Researcher: The target is a bacterial polymerase nucleotidyl transferase domain-containing protein.

Target sequence: MVTVSDEILEKLKRFLGMVSASGLHVERAILFGSYAKGSGGTWSDIDIALVSKDFTGIGFYDRKRVNPFLIKVDSRIEPHPFRSEDFTEENPFVKEILKQGIEITRDI

Starting antibody Fv, numbered sequentially along each chain: VH: EVQLVQSGAEVKKPGESLKISCKASGYTSTELLIGWVRQMPGKGLEWMGIIIVDNSDTRYSPSFQGQVTISADKSISTAYLQWSSLKASDTAMYYCARHDELNGALDYWGQGTLVTVSS VL: DIQMTQSPSSLSASVGDRVTITCQASQDILDRLNWYQQKPGKAPKLLIYDATSLQTGVPSRFSGSGSGTDFTLTISSLQPEDIATYYCQQLYEFPNITFGQGTKVEIK

Modelled complex:
């Protein structure tokens, strides 16, 4: 069983707390990529999918909405924003996230 | 290098339709985001809207919602701006420009398409 | 809607002068401000993004400063080729992205 380190999980919870406090409602947050597979190294991105009805679907705008908070926590955090309606298995990228990702939104 | 090449100048009469184009090449970005900007004669710049060429997701400035249609053909990396019925007040220079996928700034611009609408 | 007001509307300066152009937003837009140069008869060109970041290929005599509501574009030593109209643009409010009205710069 692949587990997320306590350090990474604590960082992600702190990041999500700041995002929520800013007024953005995160419906789902899913860790994926190397840190979800247990293969993350020092230079690996911490890839996280963020699902919200508050996102616009325009990537640069949605990333700018959350980027100030990731800088305060860990600059390796790579946010992948999705509108709720875009987060479906019709998108192969979303399908892979759902298949191999680790949901971290349970207490949010 | 990223290049945006627009279709040529147009001279039209009120009531006619028009579709102008903007073809992108030389980009390495994962998404191609094209914005349209109007500049009326002697006036400043007005952002009209944006399209994600890859999936045709489109958003309009409130001032232009319902006035124009922005569309794309991803197979040829081309965005379009079109009017169903031109007015004399549509006389302007129209630029396409790429929104950088990371910072959103309009980092590469087409040469412009002059649209003249007169009786 | 966020209104962007540039000052001055026009200016005339000598080659070598330090030139400053200001842009004021009607509300806090963080660092979500870009500067563009439009030379006569030409398409606009990006100079500065995110208030302070110099675009690749732009001469170092151009700089941007400010955050929140008050922003400044500075040309440290005006050159003849800097004759242009300069526009600020807010990228905070979506999809109502707006430009300032422009500042025309001329050589005495």
């Amino acid at each position: 069983m692949v587990t997320v380190s306590d350090e990474i999980l604590e960082k992600l919870k702190r990041f999500l707390g700041m995002v929520s406090a800013s007024g953005l409602h995160v419906e789902r947050a899913i860790l994926f990529g190397s840190y979800a597979k247990g293969s993350g190294g020092t230079w690996s991105d911490i890839d996280i999918a963020l699902v919200s009805k508050d996102f616009t679907g325009i990537g640069f705008y949605d990333r700018k909405r959350v980027n100030p908070f990731l800088i305060k926590v860990d600059s390796r955090i790579e946010p992948h924003p999705f509108r709720s309606e875009d987060f479906t298995e019709e998108n192969p990228f979303v399908k892979e996230i759902l298949k191999q990702g680790i949901e971290i939104t349970r207490d949010i | 290098e990223v290049q945006l090449v627009q279709s040529g100048a147009e001279v039209k009469k009120p009531g006619e339709s028009l579709k102008i184009s903007c073809k992108a090449s030389g980009y390495t970005s994962t998404e191609l985001l094209i914005g349209w900007v109007r500049q009326m004669p002697g006036k400043g710049l007005e952002w009209m809207g944006i399209i994600i060429v890859d999936n045709s997701d489109t958003r309009y400035s409130p001032s232009f919602q319902g006035q124009v249609t922005i569309s794309a053909d991803k197979s040829i990396s081309t965005a379009y701006l079109q009017w169903s019925s031109l007015k004399a007040s549509d006389t302007a220079m129209y630029y396409c420009a790429r929104h950088d996928e990371l910072n959103g700034a309009l980092d590469y611009w087409g040469q412009g398409t002059l649209v003249t609408v007169s009786s | 809607d966020i209104q962007m007001t540039q000052s001055p509307s026009s200016l005339s300066a000598s080659v070598g002068d330090r030139v400053t152009i200001t842009c004021q937003a009607s509300q806090d837009i963080l660092d979500r401000l870009n500067w563009y140069q439009q030379k006569p008869g030409k398409a606009p060109k990006l100079l500065i993004y995110d208030a302070t970041s110099l675009q690749t290929g732009v001469p170092s005599r151009f700089s941007g400063s400010g955050s929140g509501t008050d922003f400044t574009l500075t040309i440290s030593s005006l050159q003849p080729e800097d004759i242009a109209t300069y526009y600020c643009q807010q990228l905070y409010e979506f999809p109502n992205i707006t430009f300032g009205q422009g500042t025309k710069v001329e050589i005495k």

Modeller: Every structure and binding effect here is a computer prediction, not a measurement.

Researcher: What does H:L33S do, in the heavy chain's CDR-H1?

Modeller: Predicted binding is weaker. H:L33 rests against F60, in a helix of the target, whose residues I give without a prefix. With serine, the model cannot place the antibody reliably. A small polar side chain is probably a poor substitute for leucine beside an aromatic ring.

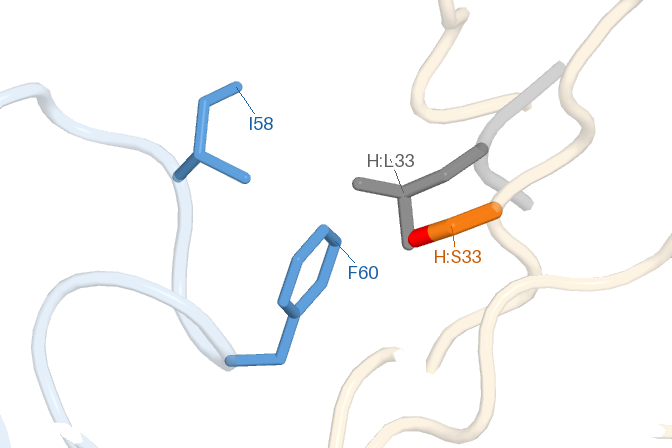
H:L33S near target I58 and F60, with the old side chain gray, the new one orange and target residues blue. In every panel, a dashed line is a polar contact in that particular model; some don't hold up in repeat predictions, and the text doesn't count them.

Researcher: And H:G104Y, in CDR-H3?

Modeller: The design is far less likely to bind, by the model. H:G104 only grazes F60, and the tyrosine variant has no dependable docking. There may be no room for a ring, or the loop may need glycine's backbone freedom.

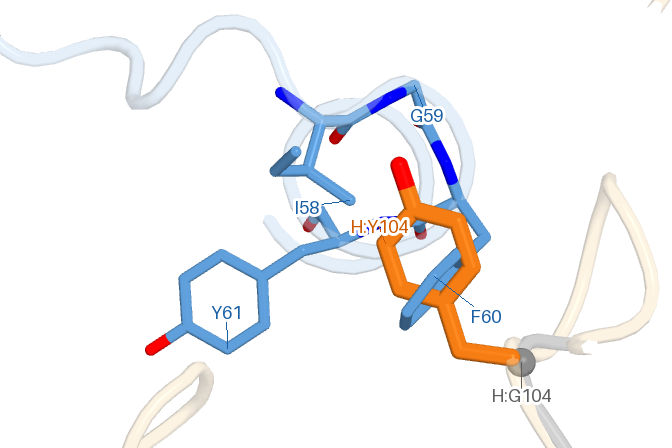
H:G104Y laid onto the parent's pose, with target I58, G59, F60 and Y61.

Researcher: How about L:R32W, in the light chain's CDR-L1?

Modeller: The modelled interface improves. The arginine lies against K64 and hydrogen-bonds to its backbone, but also puts two positive charges close together. Tryptophan gives up that bond and spreads across Y61, K64 and R65, while H:R59 gains contact with I58. Removing the repulsion and covering more of the helix plausibly both help. This becomes the parent sequence.

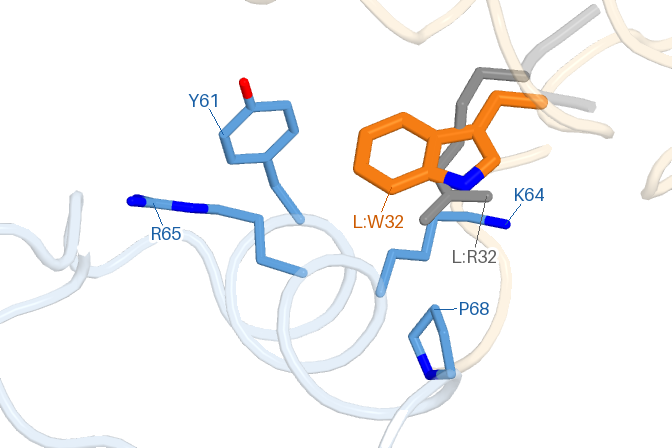
L:R32W with target Y61, K64, R65 and P68.

Researcher: What happens with H:I50V, in CDR-H2?

Modeller: Predicted affinity is about the same. Isoleucine touches F60, whereas the shorter valine makes no consistent contact with the target. That particular contact seems dispensable, at least when the residue stays hydrophobic. The parent sequence keeps isoleucine.

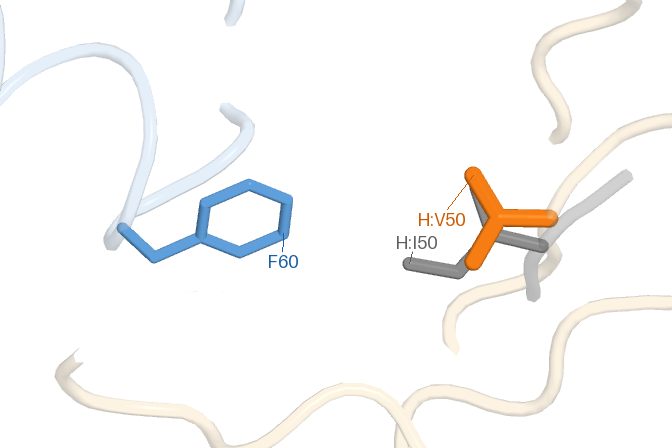
H:I50V beside target F60.

Researcher: And H:I52T, in the same loop?

Modeller: Predicted affinity is lower. H:I52 sits against I58 in a target loop. Threonine hardly reaches it, and H:R59 loses its contact with I58 too. A smaller, more polar residue probably leaves this hydrophobic side chain less well covered.

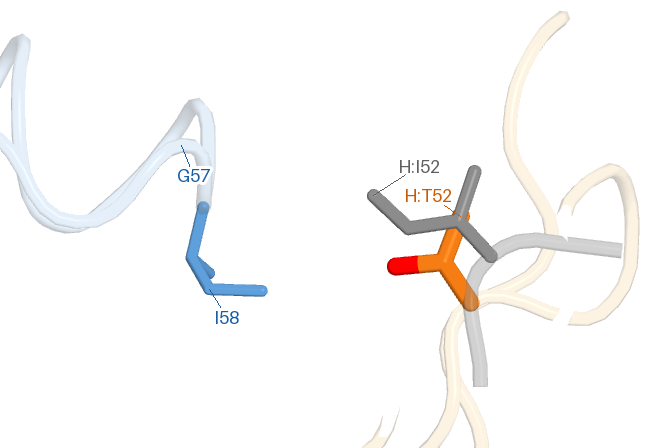
H:I52T with target G57 and I58.

Researcher: What does H:D57N do, also in CDR-H2?

Modeller: Predicted binding is stronger. Aspartate forms a salt bridge with R83, on a target strand; asparagine instead hydrogen-bonds to the backbone of T56. Elsewhere, the backbone of L:Y92 loses its hydrogen bond to Y61. The contacts alone don't explain why this trade pays, though an amide can donate a hydrogen bond and costs less to strip of water than a carboxylate. The parent sequence now carries L:R32W/H:D57N.

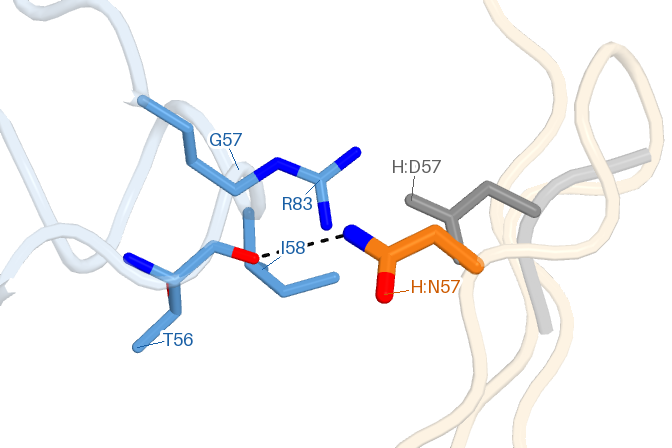
H:D57N with target T56, G57, I58 and R83.

Researcher: How does H:G104Q fare?

Modeller: The modelled interface deteriorates sharply. Glutamine reaches F60 and Y61, where glycine just brushes F60, and new contacts join H:N57 to R83 and L:W32 to F60. But H:L33 and H:I50 come away from F60, and H:I52 from I58. The added side chain appears to displace the heavy chain's hydrophobic grip.

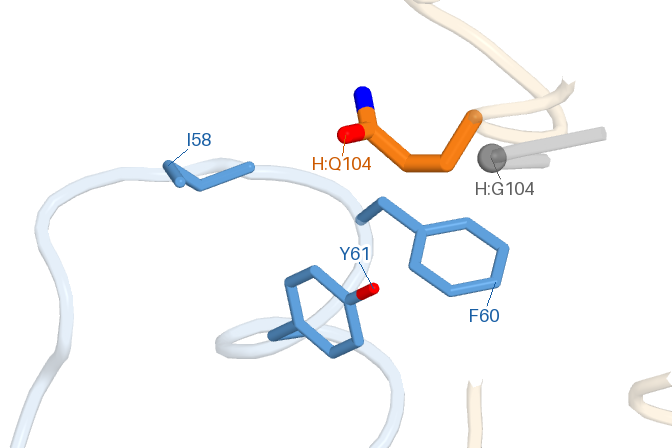
H:G104Q with target I58, F60 and Y61.

Researcher: What about L:W32F?

Modeller: By the model, this design is less likely to bind. Phenylalanine keeps the contact with K64 but misses Y61 and R65. Both residues are uncharged and aromatic, so the reach of tryptophan's double ring seems to matter in itself.

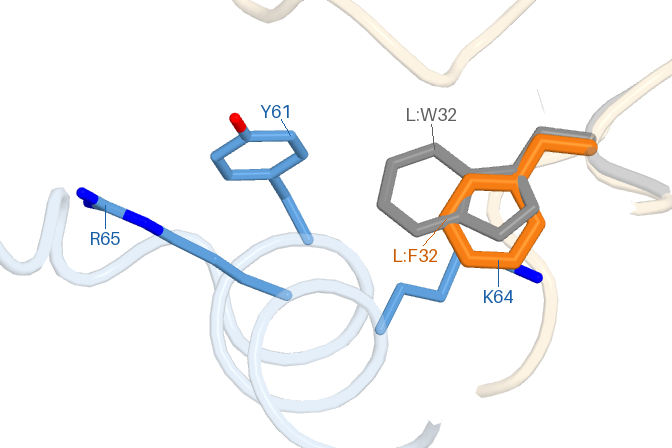
L:W32F with target Y61, K64 and R65.

Researcher: And H:R59Q, in CDR-H2?

Modeller: Predicted binding is essentially unchanged. Glutamine preserves the hydrogen bond to the T56 backbone and the contact with I58. It loses arginine's packing against T56, but also removes a positive charge near R83. These effects may cancel, or both may be minor. Arginine stays in the parent sequence.

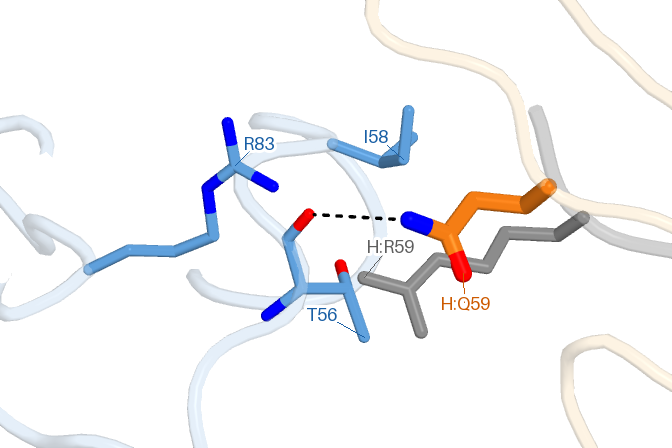
H:R59Q with target T56, I58 and R83.

Researcher: What comes of H:N57W?

Modeller: Predicted affinity is much lower. Tryptophan leans on T56, I58 and R83, and L:Y92 regains its bond to Y61. However, asparagine's hydrogen bond to the T56 backbone disappears, as does the contact between H:R59 and I58. I infer that a compact amide fits beside this loop better than a bulky ring, even one that touches more of it.

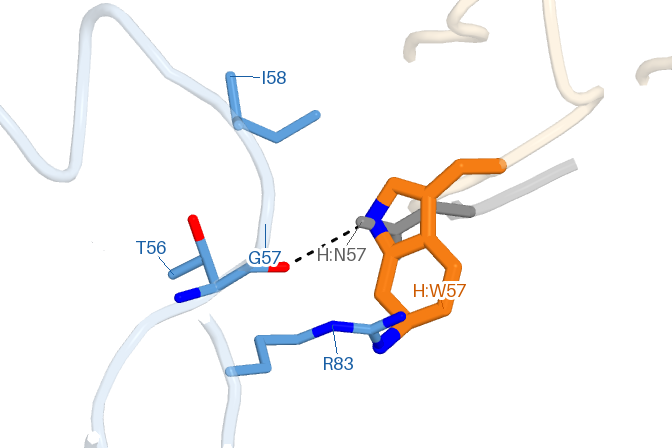
H:N57W with target T56, G57, I58 and R83.

Researcher: How about L:F94V, in CDR-L3?

Modeller: The modelled interface deteriorates. Phenylalanine spans I58 and Y61, while valine retains only Y61. Valine is hydrophobic too, but apparently too short to bridge the target's loop and helix.

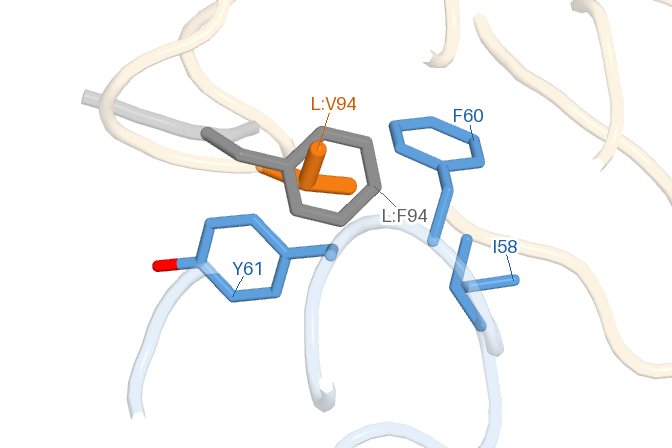
L:F94V with target I58, F60 and Y61.

Researcher: And L:L91I, in that same loop?

Modeller: The model finds it about as likely to bind. Isoleucine keeps leucine's contact with F60 and adds one with K64, to no evident benefit. Either aliphatic shape seems to serve, and the parent sequence retains leucine.

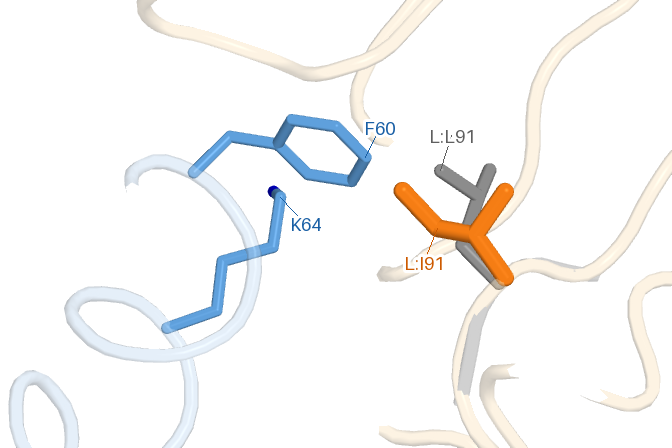
L:L91I with target F60 and K64.

Researcher: What does H:G104P do?

Modeller: Predicted binding is far weaker. Glycine's light touch on F60 gives way to a complex too uncertain to read contacts from. Proline is compact but restricts the backbone, so loop shape may matter here as well as space.

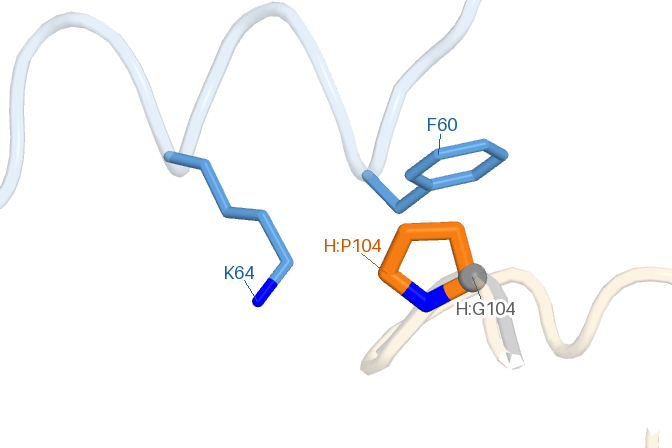
H:G104P laid onto the parent's pose, with target F60 and K64.

Researcher: And H:G104R?

Modeller: Predicted affinity falls steeply. Again the model settles on no trustworthy arrangement. Arginine's charge could be unwelcome near K64, but uncharged tyrosine, glutamine and proline also fare badly. The simpler inference is that this spot beside F60 needs glycine's small size or flexibility.

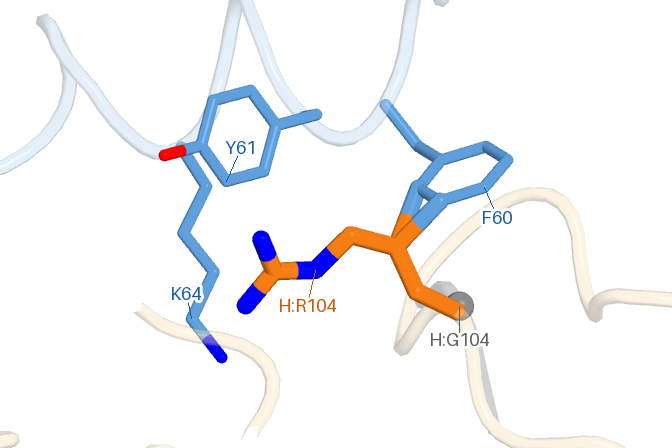
H:G104R with target F60, Y61 and K64.

Researcher: What happens with H:I52V?

Modeller: The modelled interface holds about level. Valine only skims G57 and I58, where isoleucine sits firmly against I58. Threonine, similar in shape, also loosens that contact yet does worse than the parent sequence, which suggests that staying nonpolar matters more than close packing. Isoleucine remains.

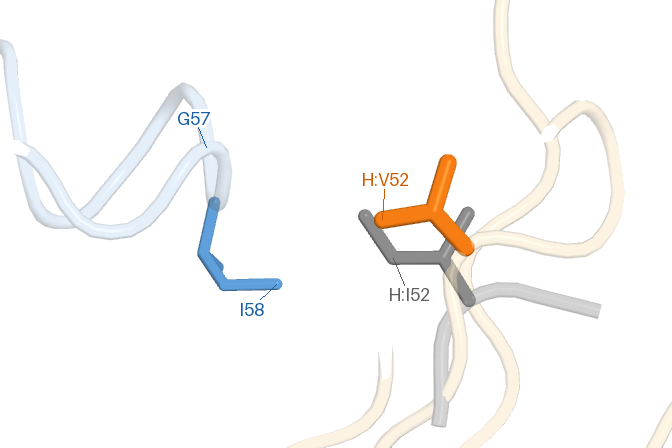
H:I52V with target G57 and I58.

Researcher: How does H:I50D fare?

Modeller: Predicted binding weakens. In the current parent sequence, H:I50 touches both I58 and F60; aspartate makes no lasting target contact. H:R59 loses its bond to T56 and moves away from R83, and L:F94 leaves I58. In exchange, H:L33 reaches I58 and L:Y92 bonds to Y61. Since valine loses contact at no clear cost in its round, the likelier problem is a charge in hydrophobic surroundings.

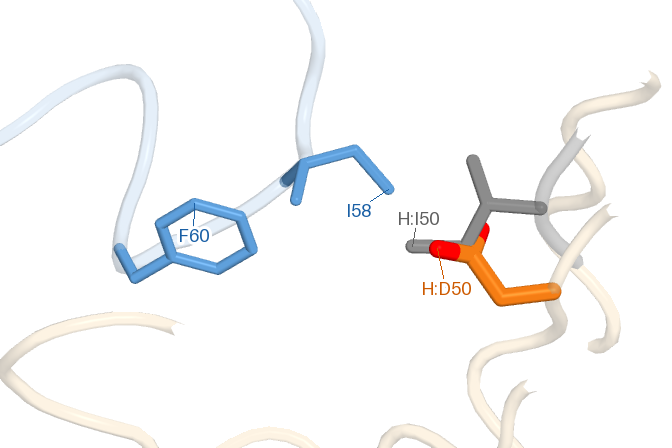
H:I50D with target I58 and F60.

Researcher: And L:D50Y, in CDR-L2?

Modeller: Predicted affinity is lower. Aspartate's salt bridge with K64 is replaced by tyrosine lying against the lysine. L:D31 takes up a salt bridge with K64, while H:R59 loses contact with I58. The substitute pairing apparently does not make up for what is lost, so the edit is not kept.

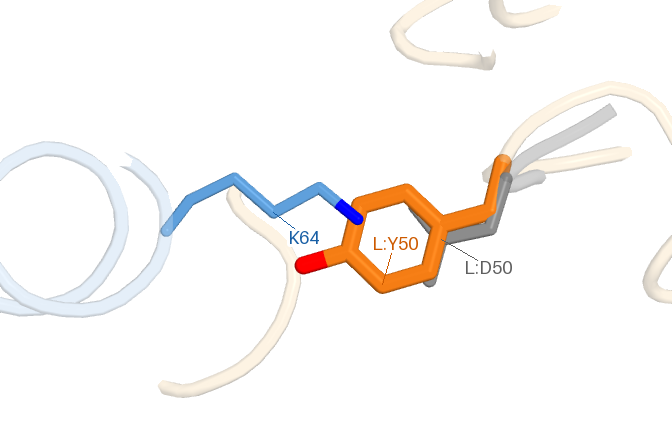
L:D50Y beside target K64.

Researcher: Which design is best overall?

Modeller: The one carrying L:R32W/H:D57N. By the model it is far more likely to bind than the starting antibody, although confidence in its interface is only moderate.

Final sequence: VH: EVQLVQSGAEVKKPGESLKISCKASGYTSTELLIGWVRQMPGKGLEWMGIIIVDNSNTRYSPSFQGQVTISADKSISTAYLQWSSLKASDTAMYYCARHDELNGALDYWGQGTLVTVSS VL: DIQMTQSPSSLSASVGDRVTITCQASQDILDWLNWYQQKPGKAPKLLIYDATSLQTGVPSRFSGSGSGTDFTLTISSLQPEDIATYYCQQLYEFPNITFGQGTKVEIK

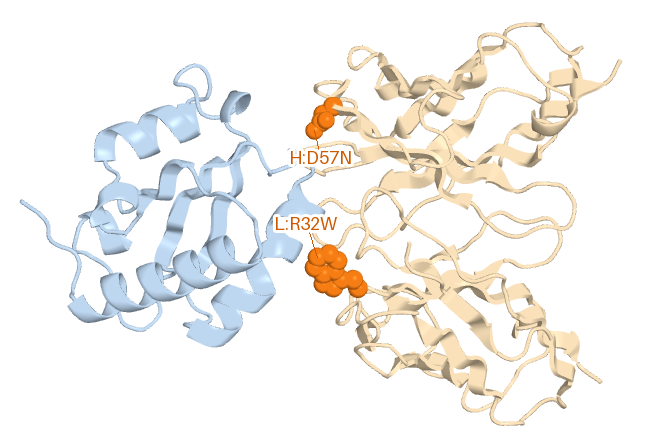
The final complex, with the target pale blue, the antibody pale orange and the side chains that differ from the start as orange spheres.

Researcher: So what does this target want from a binder?

Modeller: The predictions favor hydrophobic cover for I58, F60 and Y61. That means leucine at H:33, nonpolar residues such as isoleucine or valine at H:50 and H:52, leucine or isoleucine at L:91, and phenylalanine's reach at L:94. H:H99 also touches F60 and the H:E101 backbone hydrogen-bonds to R63, though no round tests either.

Along the helix, they favor tryptophan at L:32, spanning Y61, K64 and R65, and aspartate at L:50 to pair with K64. The T56 backbone suits hydrogen bonds from asparagine at H:57 and arginine or glutamine at H:59, while a salt bridge to R83 appears unnecessary.

They argue against polar or charged residues at H:33, H:50 and H:52, smaller side chains at L:32 and L:94, a bulky ring at H:57, and above all replacing the glycine at H:104.